# Fitting a nanobody to a pentapeptide repeat protein

The site is a stretch of loops in which leucines, valines and a phenylalanine alternate with small, polar and acidic residues. A binder has to cover the greasy side chains without stranding charges or backbone groups that would otherwise bond to water. The target is a pentapeptide repeat-containing protein from Nostoc sphaeroides, possibly just one domain of it, and the binder is a nanobody (VHH).

Target sequence: MRPHTAFRLCLYSSQKLQGANLVGALLFEVDLSEADLTGVDLTEAHLEKASLQGATLKGASFDSAELLQTNLSGADLTRADLSFTRLKEAIIFDTKFQDACYNRLTKFSQGFDPVSAGMRWIDID

Starting nanobody: QVQLQESGGGLVQAGGSLRLSCAASGSIGILDLMGWYRQAPGKQREFVAISIGDFISSAGSVKGRFTISRDNAKNTVYLQMNSLEPEDTAVYYCNVFHGRRNYWGQGTQVTVSA

The predicted pose of the binder on its target:
Amino acid sequence: MRPHTAFRLCLYSSQKLQGANLVGALLFEVDLSEADLTGVDLTEAHLEKASLQGATLKGASFDSAELLQTNLSGADLTRADLSFTRLKEAIIFDTKFQDACYNRLTKFSQGFDPVSAGMRWIDID
Amino acid sequence: QVQLQESGGGLVQAGGSLRLSCAASGSIGILDLMGWYRQAPGKQREFVAISIGDFISSAGSVKGRFTISRDNAKNTVYLQMNSLEPEDTAVYYCNVFHGRRNYWGQGTQVTVSA
């Protein structure tokens, strides 16, 4: 559960594709390159080593998703929800994070700075 | 609950074609994920192709040779496999994601001889 007001703003800025439900889906190693996944709900999805290269993911939810070693190069994550998301070792060359949300439990690759990437902090305490 | 039955596997010479089918029991939504994975002996299961509604994609190693399609009226997903190579030899598994659960078929053997 996400009890903080900033969390509500993040969810409000996220738009889900009608009819698409990938919550908890096993998508490891799948090639979703260049896919239009705008507003899709990938909450708790398993995307380890998947490719989202060049994908449109505006407003998508990755809440609690596993993105270990996921290729996000060139992906557009504008206003995406990355709360509780595990992005360790994700490849993020030329990835757009403007206004994407994250919190203290979001795990980024070593050396990544979400503030410099334009992400919005969500205080969950 | 969903049960999956793969068919269409077999022995084929290099350069040949096969068409795999996977029929799902129960109601599968047009936006439910259907896909194919494969596992060669001694290797980890790997992604082959996926269909989510009208979106389709396949692994780079089979792109241009394998085509996934689905017939939603029959709750069936297909894998058309052309220009088969010995390296495509594996057990092929159907995968369906429905009702927040992942379902797997028992697999169908594809063997490609040189």
């Amino acid at each position: 559960m996400r009890p903080h007001t900033a969390f509500r703003l993040c969810l409000y800025s996220s738009q889900k594709l009608q009819g698409a439900n990938l919550v908890g889906a096993l998508l490891f190693e799948v090639d979703l390159s260049e896919a239009d996944l705008t507003g899709v709900d990938l909450t708790e999805a398993h995307l380890e080593k998947a490719s989202l290269q060049g994908a449109t993911l505006k407003g998508a939810s990755f809440d609690s998703a596993e993105l270990l070693q996921t290729n996000l190069s060139g992906a557009d994550l504008t206003r995406a929800d990355l709360s509780f998301t595990r992005l360790k070792e994700a490849i993020i060359f030329d990835t757009k994070f403007q206004d994407a949300c994250y919190n203290r439990l979001t795990k980024f690759s070593q050396g990544f700075d979400p503030v410099s990437a334009g992400m919005r902090w969500i205080d969950i305490d | 609950q969903v049960q999956l039955q793969e068919s269409g596997g077999g022995l084929v010479q290099a350069g040949g074609s096969l068409r795999l089918s996977c029929a799902a029991s129960g109601s599968i939504g047009i936006l439910d994920l259907m896909g194919w994975y494969r596992q060669a002996p001694g290797k980890q299961r790997e992604f082959v192709a996926i269909s989510i509604g009208d979106f389709i994609s396949s692994a780079g190693s089979v792109k241009g040779r394998f085509t996934i399609s689905r017939d939603n009226a029959k709750n069936t997903v297909y894998l058309q496999m052309n220009s088969l190579e010995p390296e495509d030899t594996a057990v092929y598994y159907c995968n369906v994601f429905h009702g927040r659960r992942n379902y797997w078929g028992q697999g169908t053997q594809v063997t490609v001889s040189a």

All structures and outcomes here are model predictions, and none comes from an experiment. Numbering runs sequentially along each chain and follows no antibody scheme. Each round alters the current lead, initially the starting nanobody, and is compared with it. Changes are always in the binder.

## The CDR1 and CDR2 loops

Round 1 changes F to G at position 55, in CDR2. The model cannot place the starting nanobody reliably, so F55 has no known partner. The variant is less likely to bind, by the model, and is dropped. It has no dependable pose either, though removing a ring and loosening the backbone could both be costly.

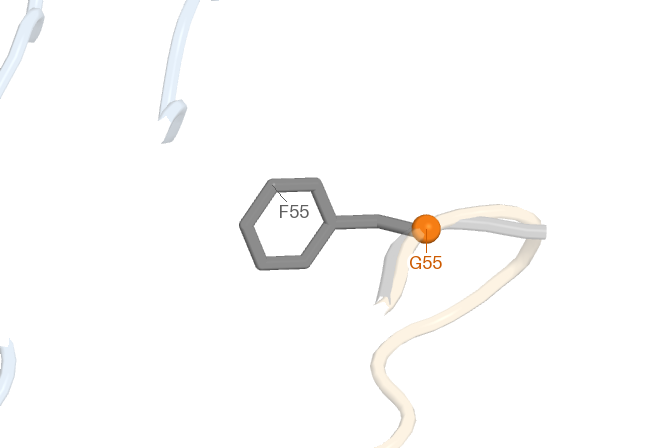
F to G at position 55, with the old binder laid onto the new pose and no target residue near enough to draw; close-ups show old side chains in gray, new ones in orange and target residues in blue. In every panel, a dashed line is a polar contact in that particular model; some don't hold up in repeat predictions, and the text doesn't count them.

Round 2 combines L to P at position 33, in CDR1, with S to H at position 58, in CDR2. Neither old residue has established contacts. The predicted chance of binding stays about the same, and so the lead stays too. The placement remains uncertain despite proline's stiffer backbone.

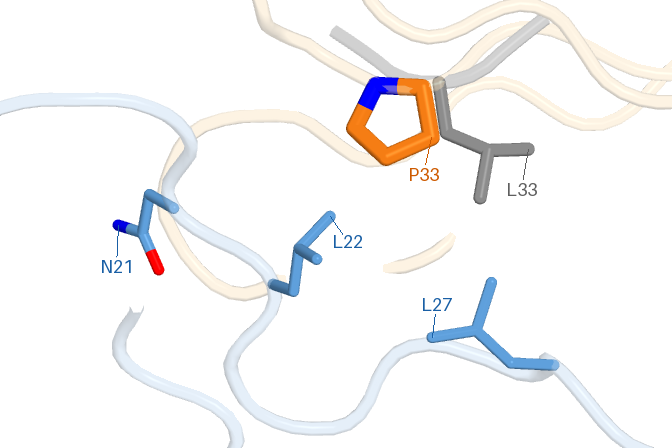
L to P at position 33, with target N21, L22 and L27.

Round 3 takes the same unplaced residues and changes L to W at position 33 and S to K at position 58. By the model, this pair is less likely to bind, and it is set aside. Without a trustworthy pose, the bulky ring and the added charge are equally open to suspicion.

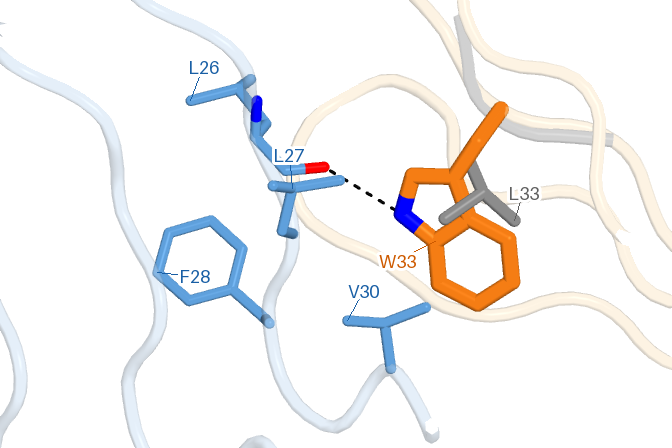
L to W at position 33, with the old binder laid onto the new pose, near target L26, L27, F28 and V30.

Round 4 changes L to Y at position 31, a CDR1 residue with no known partner. The model finds binding about as likely as before, so L31 stays. The aromatic ring brings no definite docking arrangement.

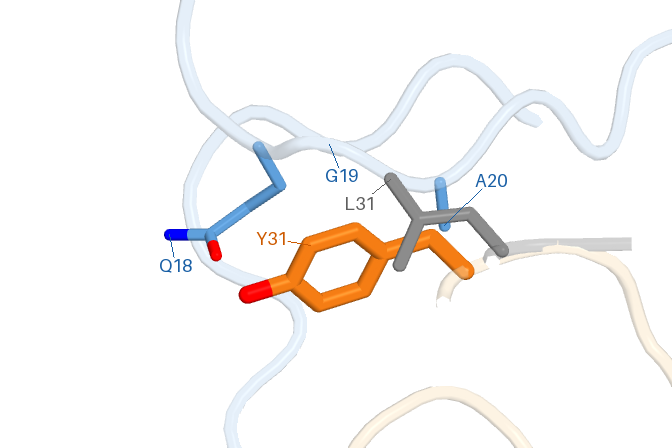
L to Y at position 31, with target Q18, G19 and A20.

Round 5 changes F to D at position 55, where the ring's contacts are still unknown. Binding becomes less likely in the prediction, and the change is discarded. No reliable pose emerges, but glycine and aspartate both do worse, which suggests that a large hydrophobic side chain is useful here.

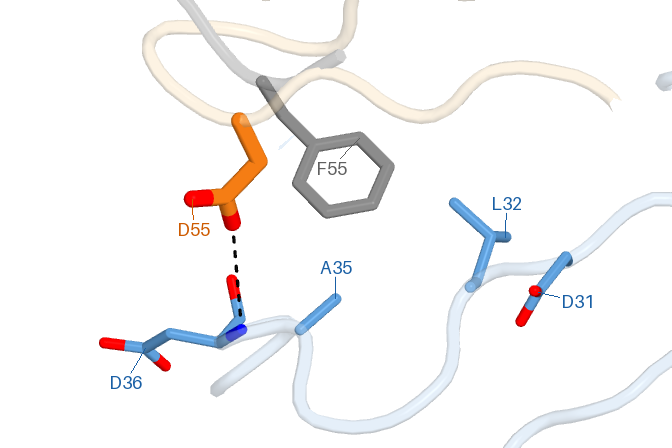
F to D at position 55, with target D31, L32, A35 and D36.

Round 6 changes the unplaced L to Q at position 31. The variant is neither more nor less likely to bind, by the model, and the lead holds. The pose is still unresolved. With both a ring and an amide tolerated, this position seems to matter little in the starting design.

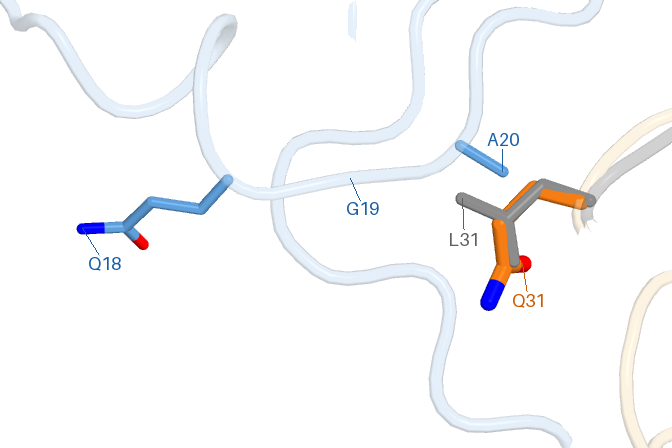
L to Q at position 31, with target Q18, G19 and A20.

Round 7 pairs L to Y at position 33 with S to R at position 57, in CDR2, neither having a defined contact. The model rates the pair less likely to bind, so it is not kept. No credible pose explains this. As in round 3, a ring at 33 arrives with a new positive charge, and their effects cannot be separated.

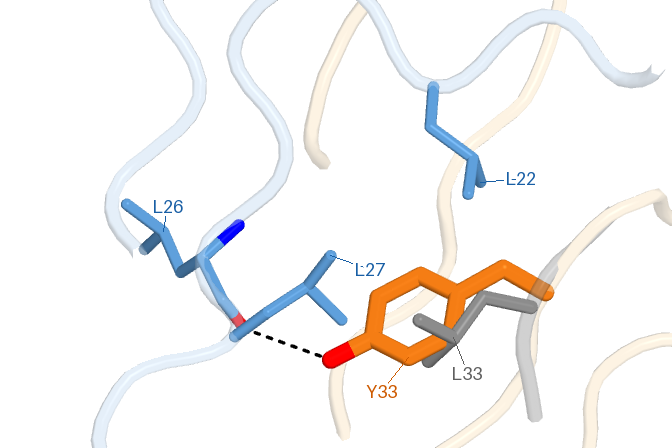
L to Y at position 33, with target L22, L26 and L27.

Round 8 changes I to Y at position 50, a CDR2 residue whose partners are also unknown. The result is less likely to bind in the model, and I50 remains. Tyrosine may be too large or too polar, but the docking is too uncertain to tell.

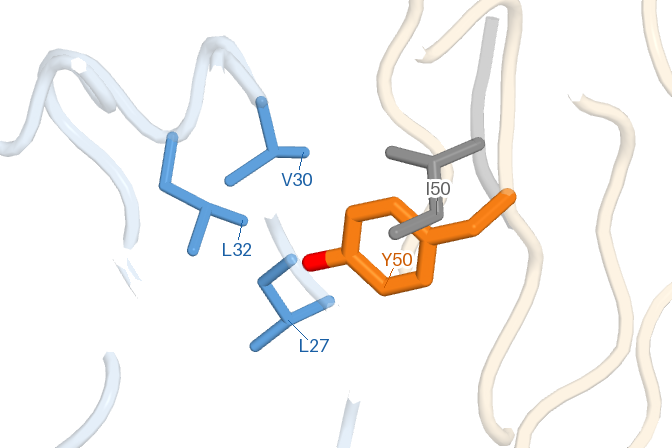
I to Y at position 50, with target L27, V30 and L32.

## CDR3 and the neighboring loops

Round 9 makes two CDR3 changes, F to L at position 97 and R to E at position 100. Neither old residue has an assignable contact. The variant is far more likely to bind, by the model, and becomes the current lead.

A well-defined pose now appears. Binder L97 rests against target L22 and A25, while binder E100 lies along target V23 and hydrogen-bonds to target N21. Leucine may fit this aliphatic patch better than a rigid ring, and glutamate can accept a bond from an amide. This round alone cannot divide the credit.

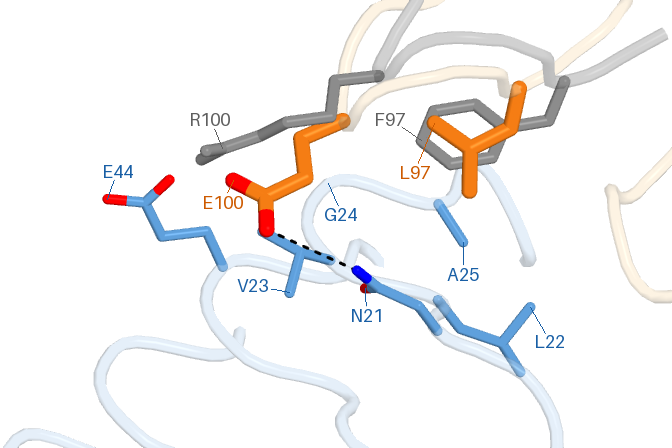
F to L at position 97 and R to E at position 100, with target N21, L22, V23, G24, A25 and E44.

Round 10 changes F to E at position 55 and N to T at position 102, in CDR3. In the lead, F55 sits against target L32, and N102 bonds to the backbone of target G24 while covering target L26. The prediction is that the variant is less likely to bind, and both changes are dropped.

Binder E55 contacts target A35 and D36, bonding to the latter's backbone, and binder I50 picks up target L32. Binder T102 only grazes target L26. The binder also loses its E100 bond to target N21 and its W104 contact with target L26. Thinner cover over target L26, or an acid placed beside an acid, could explain the decline.

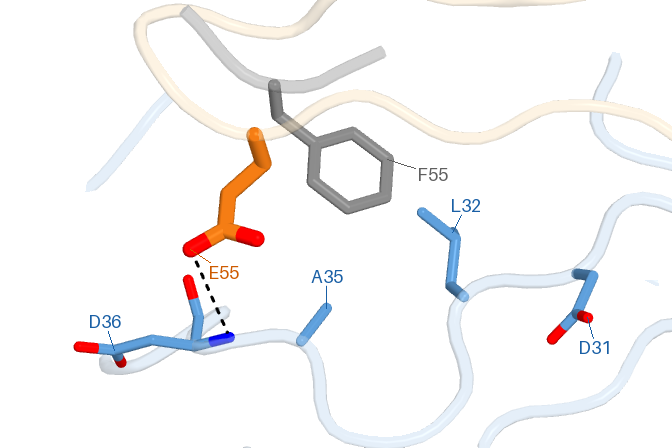
F to E at position 55, with target D31, L32, A35 and D36.

Round 11 changes D to L at position 32, in CDR1, where the aspartate makes no lasting contact. By the model, the variant is more likely to bind, and it takes over as the current lead. Binder L32 settles against target L22, probably helping by replacing an idle charge with nonpolar contact. The bond from binder E100 to target N21 disappears, so it seems dispensable.

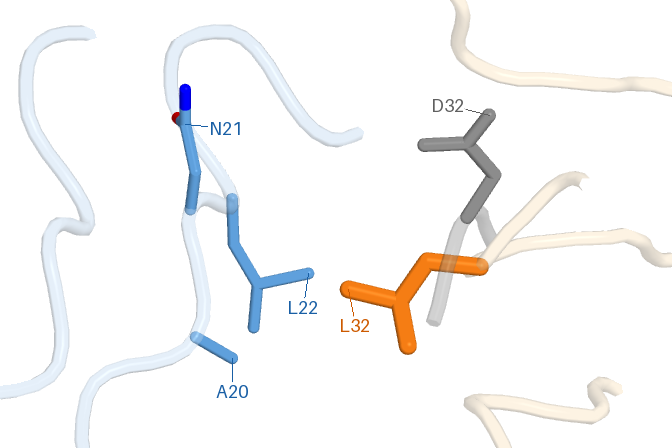
D to L at position 32, with the old binder laid onto the new pose, near target A20, N21 and L22.

Round 12 changes N to M at position 102, whose asparagine bonds to the target G24 backbone and lies on target L26. The modelled likelihood of binding is essentially unchanged, and N102 stays. Methionine gives up the bond but contacts target A25 as well as L26, so extra packing may make up for the loss.

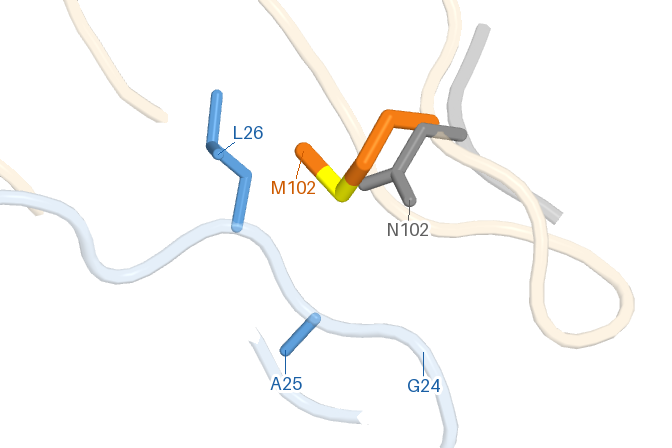
N to M at position 102, with target G24, A25 and L26.

## Backbone contacts and the patch around target L22

Round 13 combines S to Y at position 57 with N to V at position 102. Binder S57 bonds to the backbone of target D31, and binder N102 holds target G24 and L26 as before. This variant is far less likely to bind, by the model, and is rejected. It no longer docks in a dependable way. Tyrosine may not fit where serine approaches the backbone, and valine has no side-chain group for hydrogen bonding.

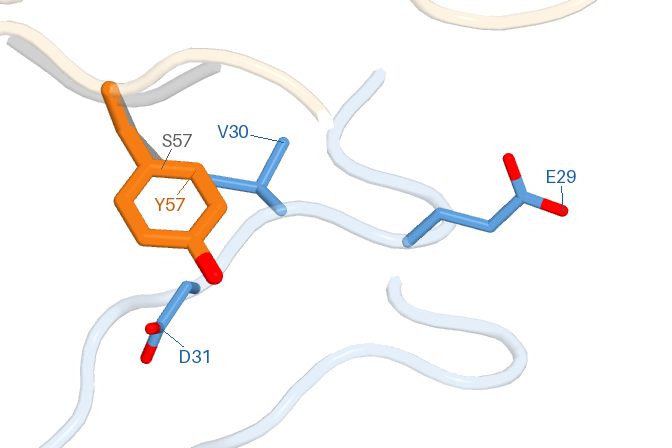
S to Y at position 57, with the variant laid onto the earlier design's pose, near target E29, V30 and D31.

Round 14 changes L to F at position 97, restoring the original residue where leucine touches target L22 and A25. The model finds it far less likely to bind, so L97 stays.

The ring keeps both partners and adds target V23, and binder N102 gains a bond to the target L26 backbone. These contacts do not explain the drop, though the ring's shape may suit the patch poorly. Because the change stands alone, it shows that leucine matters in this lead and suggests that it contributed in round 9.

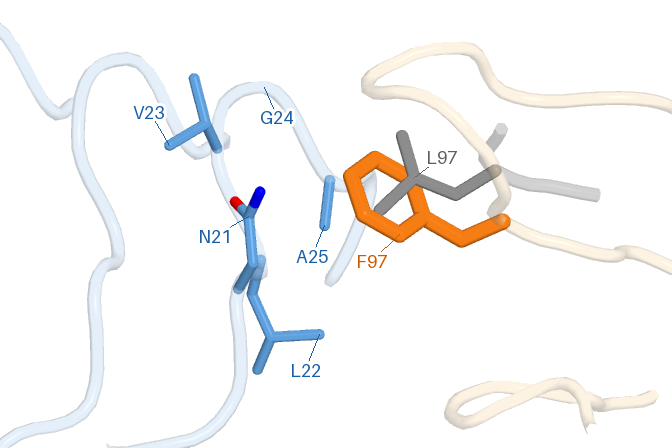
L to F at position 97, with target N21, L22, V23, G24 and A25.

Round 15 changes L to V at position 32 and N to V at position 102. The leucine contacts target L22, and the asparagine engages target G24 and L26. Together the changes leave the design less likely to bind in the prediction, and neither is kept.

Binder V32 scarcely reaches target L22, and binder V102 keeps target L26 but loses the backbone bond. Binder F55 adds target A35, evidently too little to compensate. The pose survives with V102, which points toward Y57 as the larger problem in round 13.

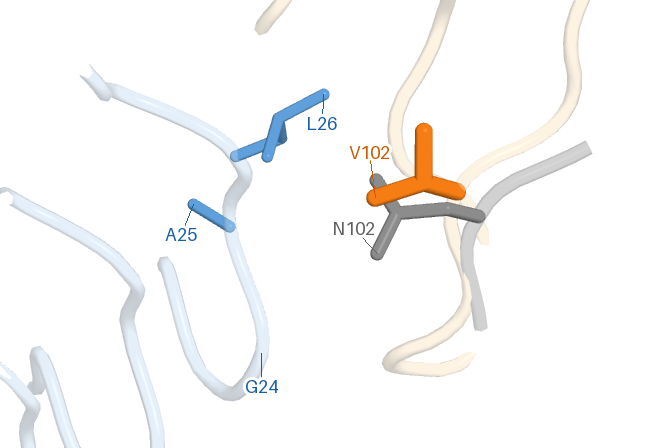
N to V at position 102, with target G24, A25 and L26.

## Across the binding face

Round 16 changes S to Y at position 58 and N to V at position 95, at the base of CDR3. The serine has no consistent partner, and the asparagine just brushes target L26. The new design is more likely to bind, by the model, and becomes the current lead.

Binder Y58 only skims target D31, and binder V95 makes no regular contact. The gains lie elsewhere in the binder: Y37 bonds to the target F28 backbone, F55 reaches target A35, and N102 rests on target A25. The effect may be an indirect adjustment of the binding face, and neither change can be credited alone.

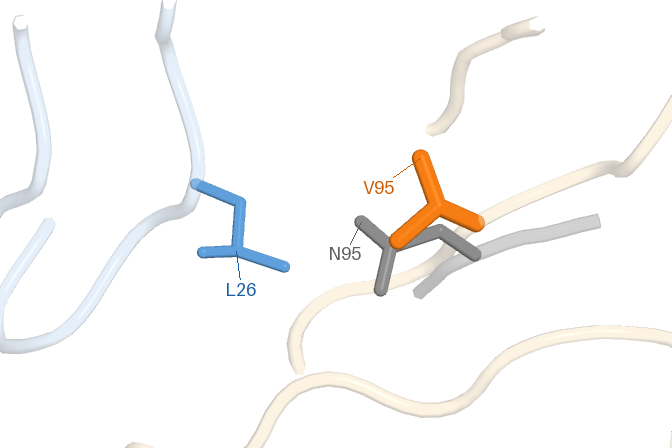
N to V at position 95, with target L26.

Round 17 pairs S to Y at position 57 with N to I at position 102. Binder S57 bonds to the target D31 backbone, while binder N102 bonds to the backbone at target G24 and L26 and lies against A25 and L26. Binding is far less likely in the model, and the lead is retained. Again the pose dissolves. Y57 is common to both collapses and is the likelier cause, although it is never tested alone.

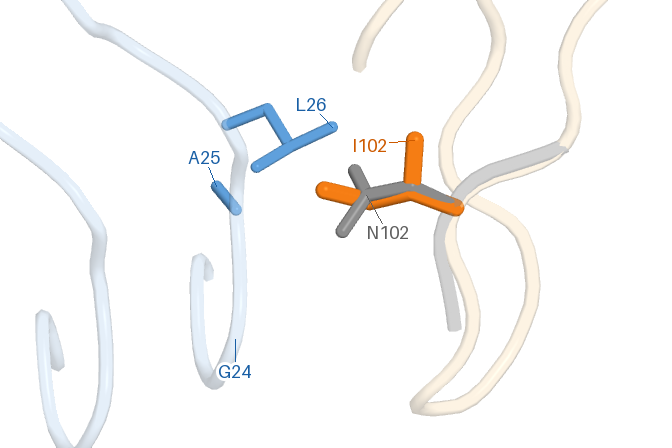
N to I at position 102, with the variant laid onto the earlier design's pose, near target G24, A25 and L26.

Round 18 changes L to G at position 32 and I to M at position 52, in CDR2. In this lead, binder L32 lightly touches target A20, N21 and L22, and binder I52 presses on target L22. The model judges the pair far less likely to bind, and it is dropped.

Binder M52 still meets target L22, but binder G32 loses steady contact. Less cover over that leucine and a looser CDR1 are plausible causes, though the more flexible methionine may also contribute.

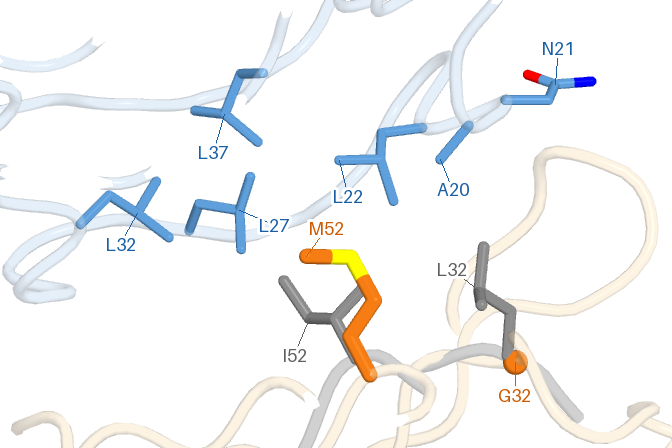
I to M at position 52 and L to G at position 32, with target A20, N21, L22, L27, L32 and L37.

## What this target wants

The best design is the lead from round 16. It carries D to L at position 32, S to Y at 58, N to V at 95, F to L at 97 and R to E at 100. By the model, it is far more likely to bind than the start, and its interface is predicted with confidence.

Final nanobody: QVQLQESGGGLVQAGGSLRLSCAASGSIGILLLMGWYRQAPGKQREFVAISIGDFISYAGSVKGRFTISRDNAKNTVYLQMNSLEPEDTAVYYCVVLHGERNYWGQGTQVTVSA

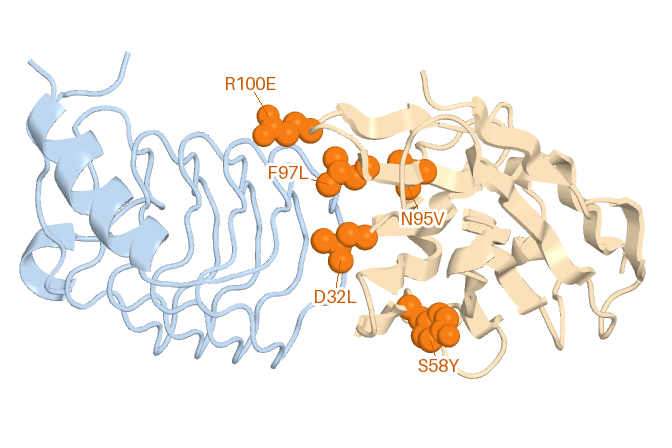
The whole final complex, with the target in pale blue, the binder in pale orange and side chains that differ from the start as orange spheres.

The predictions favor aliphatic side chains around target L22, supplied by binder L97, L32 and I52. Single changes support leucine over phenylalanine at 97 and over aspartate at 32. Binder E100 lies on neighboring target V23, though its own contribution is untested.

The modelled hydrophobic contact continues with binder L33 on target L27, W104 on target L26, I50 on target V30, and F55 on target L32 and A35. The framework takes part too. Binder Y37 and F47 contact target F28 through V30 and form hydrogen bonds involving backbone groups, while binder K63 makes a salt bridge with target D31.

Where the binder meets target backbone, the predictions favor compact polar residues: S57 at target D31, and N102 at target G24 and L26. Methionine serves about as well at 102 when tried, whereas threonine, valine and isoleucine appear only in pairs that fare worse. Binder Y58 and V95 are favored together, apparently for indirect reasons.

The predictions argue against phenylalanine at binder position 97, tyrosine at 50, and glycine or an acid at 55. Less certainly, because those changes come in pairs, they also disfavor bulk at 57, rings at 33 and shorter side chains at 32.